# Reading the interface of a minibinder for a MerR family regulator

The target is a MerR family transcriptional regulator from Eubacteriales, and the sequence used here may be a single domain of it.

Target sequence: MLYTVGEMAKVLGIPASTLRYYDKEGLLPFVERSSGGIRMFTDKDYEWLKVIECLKRSGLSIKDIKTFISERLALSKPKILVKHQIHDHRMAERL

Starting minibinder, 71 residues: SLKDNIKELEEISKRGAGIKNDKREEIKRNTEGYSEEEKRRIMAEGLAEADEFSKLAKELLKLLDRKLAAQ

A model of the two together, with the target as the first chain:
């Protein structure tokens, strides 16, 4: 199943602005975009959003959740090494 | 409660295995006619995100268990 932001928000009972905020903050590592730039949510994203809501109810801040995700995903990311190398090169050039 | 939230996360983790299985079957259908090497590569790449979901869910269970024990 594919869902828009509005459809996913309705299914979860939370505001669409909250979902956009979660994505902006890096809490939704599995969300993809169409060629037109539209966020596409899948059943995996639904389950992941339920995890996020569960963590919030458990007292974790957005910062805590963001840090946890970024530390774990760093172990298995890697398809964008070219972009990271470009950014590193630019940073070195400015030193 | 934190105990209820831990139980919910456990159930989500179990459903993640079902999501991975559904993805596996989809890839099998979409790679019909490919070489065995291409099928294997596409399968490994396609399941990597499902594995990441399961890995993250298990680590979060450990985090919540520690939080419960600290109460």
């Amino acid at each position: 199943m594919l869902y828009t932001v509005g459809e996913m928000a309705k299914v979860l009972g939370i505001p669409a602005s909250t979902l956009r905020y979660y994505d902006k903050e890096g809490l939704l590592p599995f969300v993809e975009r169409s060629s037109g730039g539209i966020r596409m949510f899948t059943d995996k994203d639904y389950e992941w959003l339920k995890v996020i809501e569960c963590l919030k109810r458990s007292g974790l801040s957005i910062k805590d959740i963001k840090t946890f995700i970024s530390e774990r995903l760093a172990l298995s990311k890697p398809k964008i090494l070219v972009k990271h190398q470009i950014h590193d090169h630019r940073m070195a050039e400015r030193l | 409660s934190l105990k209820d939230n831990i139980k919910e996360l456990e159930e989500i983790s179990k459903r993640g295995a079902g999501i991975k299985n559904d993805k596996r079957e989809e890839i099998k259908r979409n790679t019909e006619g490919y070489s065995e090497e291409e099928k294997r590569r596409i399968m490994a790449e396609g399941l990597a995100e499902a594995d990441e979901f399961s890995k993250l869910a298990k680590e979060l269970l450990k985090l919540l268990d520690r939080k419960l024990a600290a109460q």

The site is mostly helical. It includes the target's nonpolar F30, W48, V51, L55, F68 and I69, along with charged residues such as K44, E47, R57 and R72. The binder meets it with two helices.

All structures here are computed, so every effect on binding is a prediction rather than a measurement. Each design is compared with its parent, the best design up to that point. Edits always refer to the binder.

## Design 1: N5I

Q: Binder N5, in helix 1, rests against target C54 and hydrogen-bonds to target R57 and S58. What does isoleucine do here?

A: It brings a large predicted loss, and the binder can no longer be placed reliably. Isoleucine's side chain cannot form hydrogen bonds, which probably removes a polar anchor.

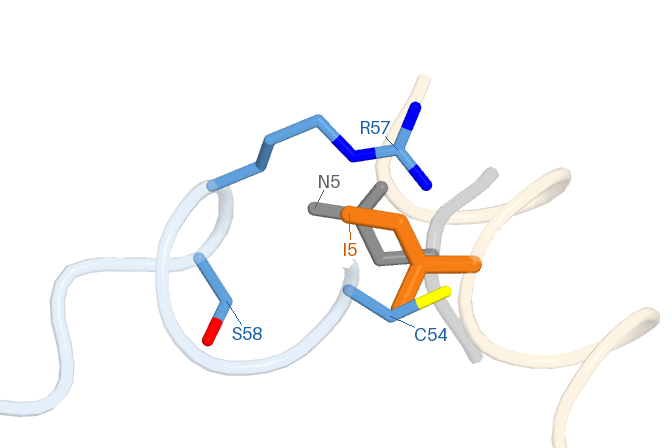
N5I beside target C54, R57 and S58, with the old side chain gray, the new one orange and the target residues blue. Dashes in these pictures mark polar contacts in a single prediction; the description keeps to bonds found in a majority of the models.

## Design 2: R15A

Q: Binder R15, in helix 1, forms a salt bridge with target E47 but lies near the positive target K50. How does alanine fare?

A: Computed binding goes down sharply, leaving no dependable pose. Losing the salt bridge seems to outweigh any relief from repulsion.

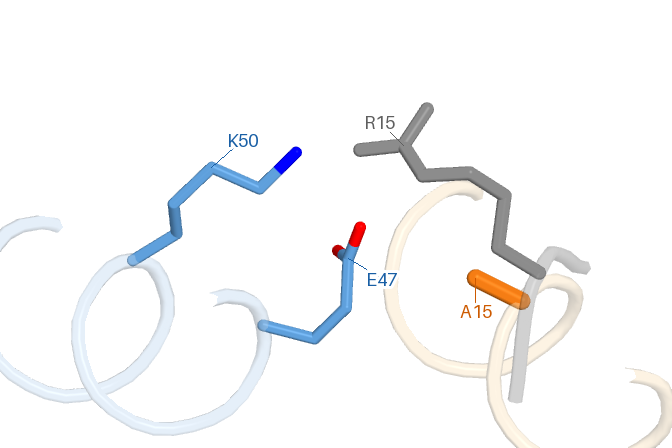
R15A with target E47 and K50.

## Design 3: L60F

Q: Binder L60, in helix 2, sits against target W48, L55 and F68. What happens with the larger phenylalanine?

A: The modelled interface improves greatly, and this design becomes the parent. The binder shifts, and its F60 keeps those partners while also reaching target I69. The ring likely fills this hydrophobic patch more completely.

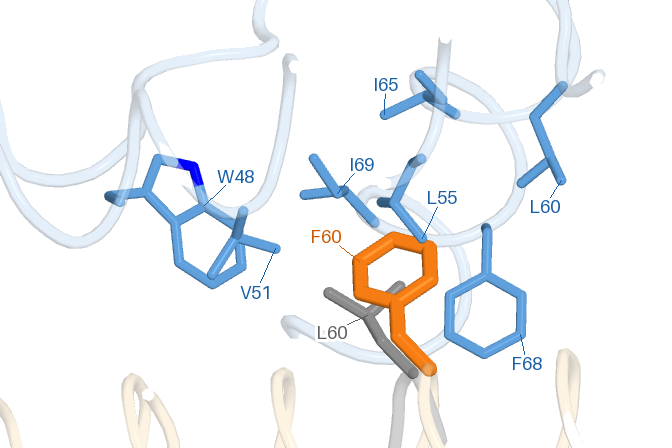
L60F among target W48, L55, F68 and I69.

## Design 4: K55Y

Q: Binder K55, in helix 2, only grazes target R72. Does tyrosine change anything?

A: The design ranks about level with the parent, so lysine stays. The tyrosine does lie against target R72, but that contact apparently adds little.

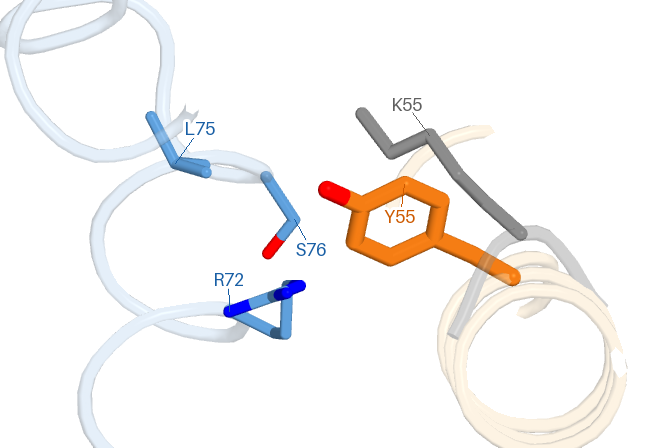
K55Y near target R72, L75 and S76, with the old binder laid onto the new pose.

## Design 5: E8D, L56H and F60Y

Q: Binder E8 pairs with target R57, binder L56 touches target W48 and R72, and binder F60 occupies the hydrophobic patch. What follows from aspartate, histidine and tyrosine, respectively?

A: The design ranks far worse, and its placement is uncertain. A shorter acid may miss the salt bridge, and polar groups may suit the patch poorly, but the effects cannot be separated.

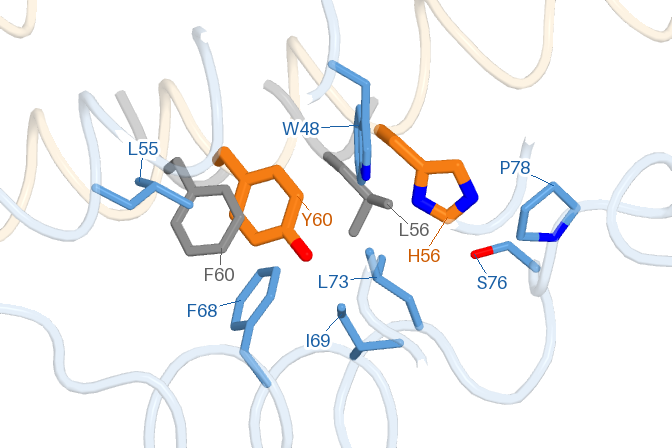
F60Y and L56H with target W48, L55, F68 and I69.

## Design 6: F53L

Q: Binder F53, in helix 2, contacts target F30, K44, E47 and W48. How does leucine compare?

A: Computed binding is essentially unchanged, and the parent stays. Leucine loses target F30 but keeps the rest, while the salt bridge to target K44 passes from binder E49 to E52. A ring appears dispensable here.

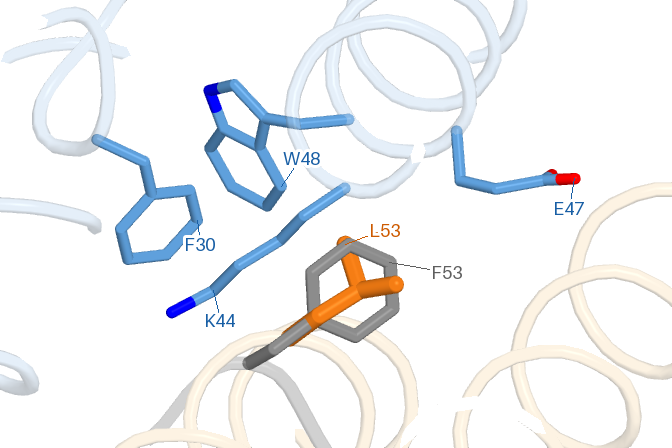
F53L with target F30, K44, E47 and W48.

## Design 7: E59S

Q: Binder E59, in helix 2, leans on target F68 and forms a salt bridge with target R72. What is the effect of serine?

A: There is no clear predicted change, and the edit is not kept. Serine still touches target F68 but gives up the salt bridge, suggesting that this charge pair contributes little.

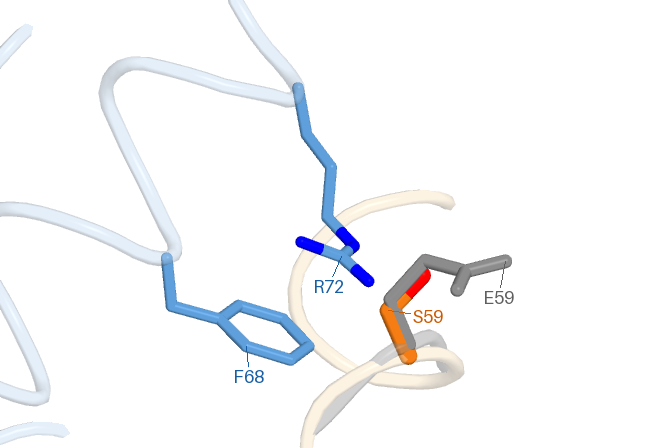
E59S beside target F68 and R72.

## Design 8: E52D, E59A and F60L

Q: Binder E52 touches target F30 and pairs with target K77, binder E59 pairs with target R72, and binder F60 reaches target I69. What if all three shrink?

A: The modelled interface deteriorates markedly. The pose shifts, the salt bridges disappear, and leucine falls short of target I69. Reversing L60F plausibly matters, though the other edits may contribute.

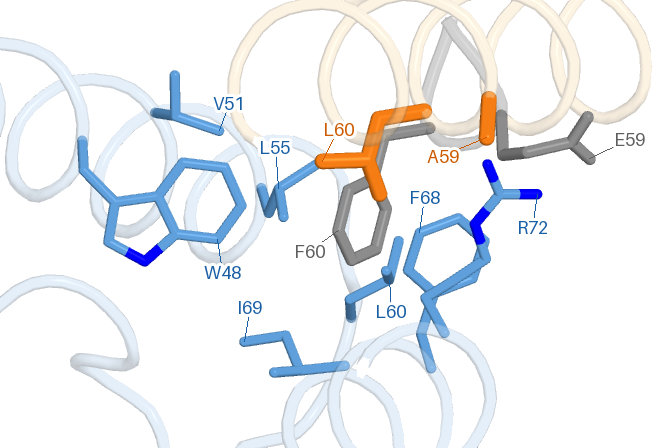
F60L and E59A with target W48, L55, F68, I69 and R72.

## Design 9: L2K

Q: Binder L2, at the start of helix 1, makes only glancing contact with target S58. How does lysine do?

A: The edit is expected to reduce affinity greatly. Lysine finds no consistent partner on the target, and the contacts do not explain the loss.

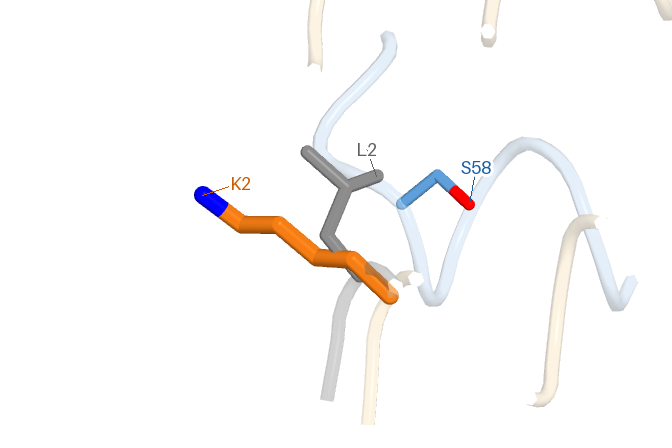
L2K near target S58.

## Design 10: F53M

Q: Binder F53 lies against target F30, K44, E47 and W48. What does methionine do in its place?

A: Computed binding goes up, and F53M joins L60F in the parent. Methionine keeps all those partners except E47, while binder E8 gains contact with target C54 and binder L56 with target F30. A flexible nonpolar chain may let the surrounding residues settle closer.

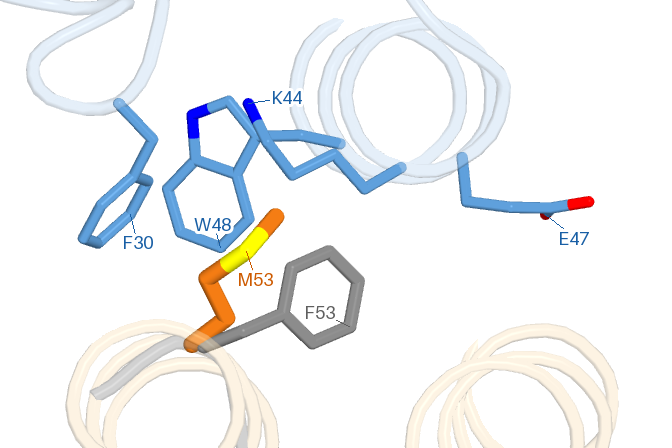
F53M among target F30, K44, E47 and W48.

## Design 11: F60D

Q: In this parent, binder F60 contacts target L55, F68 and I69. What happens with aspartate?

A: The predicted loss is large, and no convincing pose emerges. The likely cause is that a small, charged side chain both sheds the packing and is costly to bury among nonpolar residues.

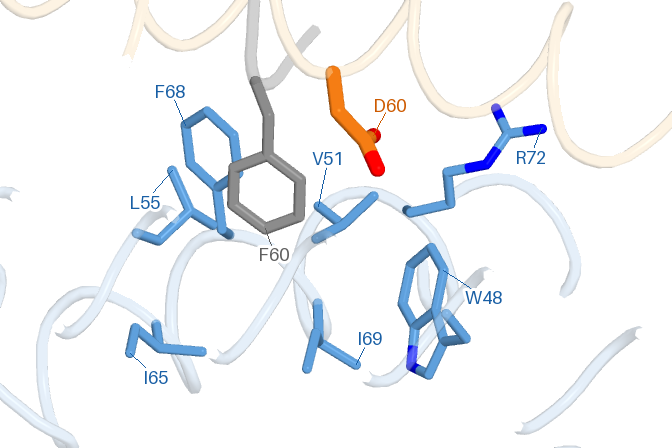
F60D with target W48, L55, F68 and I69.

## Design 12: N5I, R15N and L64F

Q: Binder N5 hydrogen-bonds to target S58, binder R15 pairs with target E47, and binder L64, in helix 2, touches target L55 and S58. How does replacing them together rank?

A: It ranks far worse, with no settled placement. N5I already brings a large predicted loss alone and could suffice here, so the roles of R15N and L64F remain open.

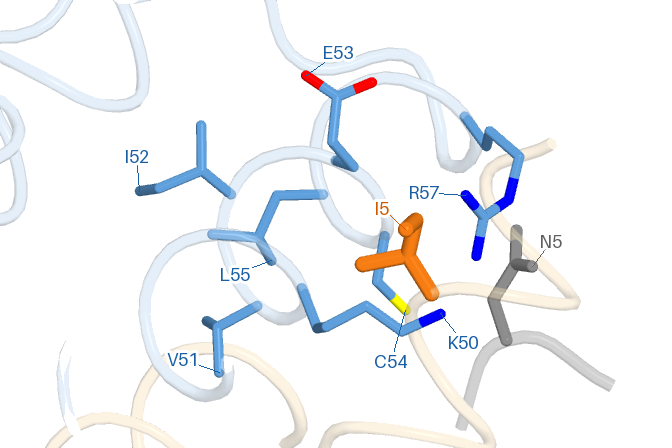
N5I near target C54, L55 and R57, with the variant laid onto the earlier design's pose.

## Design 13: E8V, L56E and F60G

Q: Binder E8 meets target C54 and R57, binder L56 meets target F30, W48 and R72, and binder F60 sits in the hydrophobic patch. What do valine, glutamate and glycine bring?

A: Computed binding drops steeply, and the pose is unresolved. Valine cannot form a salt bridge, glutamate puts charge beside aromatic rings, and glycine removes packing and tends to weaken helices. Any of these could contribute.

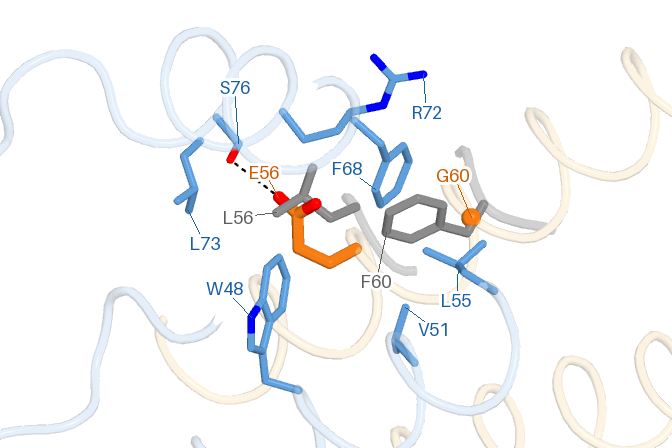
L56E and F60G with target W48, L55, F68 and R72.

## Design 14: L56F, E59Q and F60L

Q: Binder L56 touches target F30, W48 and R72, binder E59 touches target F68 and R72, and binder F60 touches target L55, F68 and I69. What if leucine and phenylalanine trade places and the acid becomes an amide?

A: A large predicted loss follows, without a trustworthy pose. In this combination, a ring at binder position 56 seems unable to stand in for one at 60, although no edit is isolated.

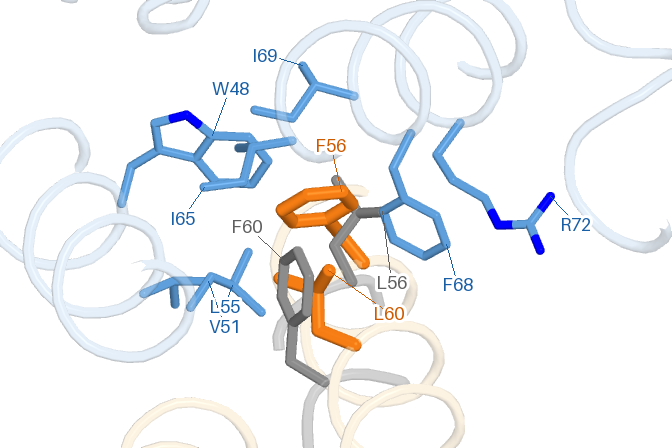
F60L and L56F with target W48, L55, F68, I69 and R72.

## Design 15: I19L, A50F and M53F

Q: Binder I19, in helix 1, contacts target D43 and K44. In helix 2, A50 has no regular partner, and M53 contacts target F30, K44 and W48. What comes of a leucine and two phenylalanines?

A: The design ranks better, and all three edits are carried forward. Binder L19 keeps the same partners, F50 reaches target K44, and F53 regains target E47, though binder L56 loses target F30 and R72. Since methionine outranks phenylalanine in design 10, the gain probably comes from I19L, A50F or the combination, perhaps through packing around the hydrocarbon stem of target K44.

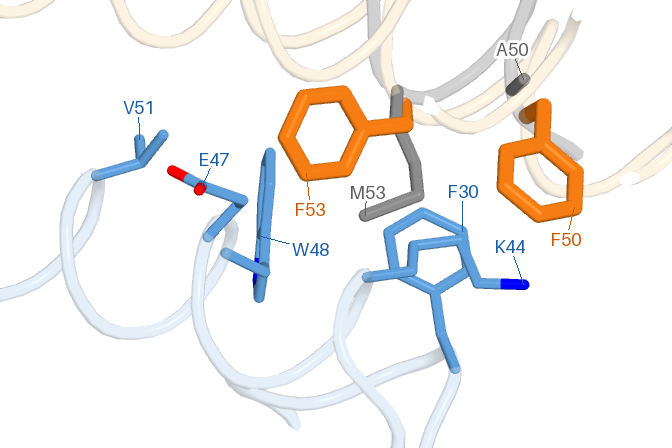
M53F and A50F with target F30, K44, E47 and W48.

## Design 16: E52N, F53N and E59D

Q: Binder E52 touches target F30 and L73 and hydrogen-bonds to target S76. Binder F53 lies against target F30, K44, E47 and W48, and binder E59 pairs with target R72. How do short polar replacements fare?

A: They are expected to reduce affinity substantially, and the binder's position becomes unclear. Losing nonpolar bulk at binder position 53 is a plausible cause, but it is not tested alone.

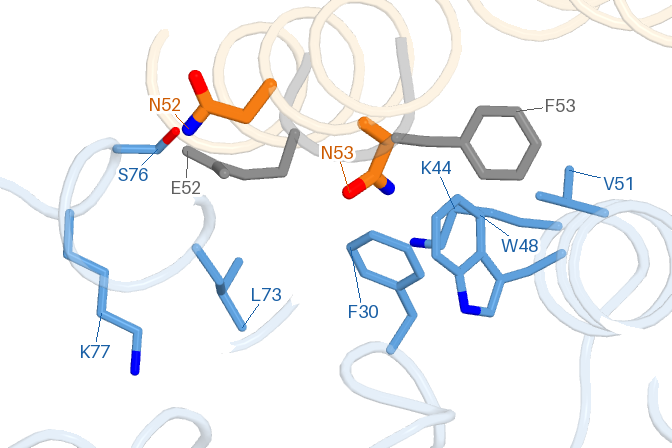
F53N and E52N near target F30, K44, W48 and S76, with the variant laid onto the earlier design's pose.

## Design 17: F60L

Q: Binder F60 now contacts target W48, L55, F68 and I69. What does leucine alone do in this parent?

A: Computed binding goes down, so phenylalanine stays. Leucine again misses target I69, and the hydrogen bond from binder E52 to target S76 is lost. The effect is smaller than in design 3 but likewise suggests that the ring's reach matters.

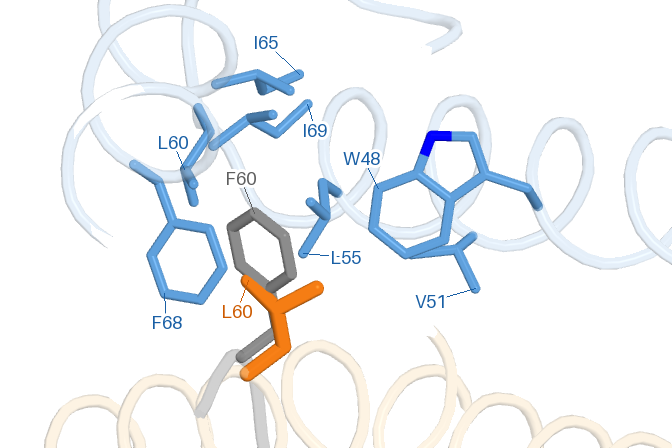
F60L among target W48, L55, F68 and I69.

## Design 18: L9K, E49V and F50W

Q: Binder L9, in helix 1, rests on target V51. Binder E49 touches target F30 and pairs with target K44, close to the negative target E32, while binder F50 also touches K44. What do lysine, valine and tryptophan do?

A: The design ranks far worse and has no reliable placement. Charge beside a nonpolar residue, a lost salt bridge or an oversized ring could each be responsible.

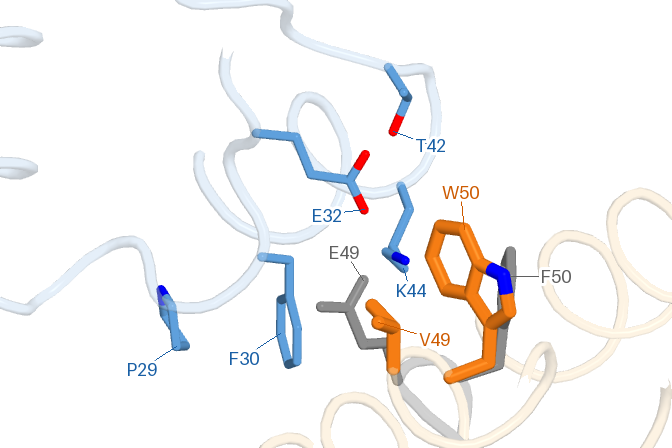
E49V and F50W near target F30, E32 and K44, with the variant laid onto the earlier design's pose.

## The resulting design: I19L, A50F and L60F

Design 15 is the best overall. It ranks far better than the start, and its interface is predicted with confidence. It carries I19L, A50F and L60F, with binder position 53 back at phenylalanine.

Final sequence: SLKDNIKELEEISKRGAGLKNDKREEIKRNTEGYSEEEKRRIMAEGLAEFDEFSKLAKEFLKLLDRKLAAQ

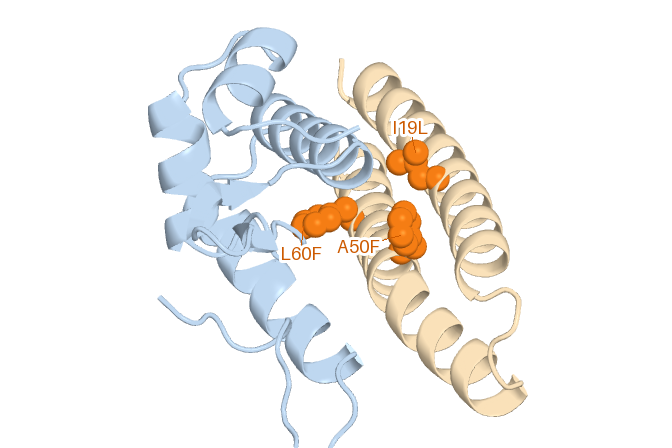
The whole final complex, with the target pale blue, the binder pale orange and side chains that differ from the start as orange spheres.

## What this target wants from a binder

The predictions most clearly favor phenylalanine at binder position 60, against target W48, L55, F68 and I69. Leucine ranks lower there, and aspartate far lower. Binder position 53 accepts several nonpolar side chains, with methionine ahead as a single edit. Binder L19 and F50 are favored together with F53 around target K44, though their separate shares are unknown.

On helix 1, the predictions favor a hydrogen-bonding N5 near target S58 and a positive R15 opposite target E47. They also favor leucine over lysine at binder position 2, for unclear reasons. Binder positions 55 and 59, near target R72, appear more forgiving.

The models argue against stripping the polar anchors from helix 1 and against shrinking or charging binder position 60. Keeping binder E8 paired with target R57, and binder L9 and L56 nonpolar, also looks prudent, although that evidence comes only from combined edits.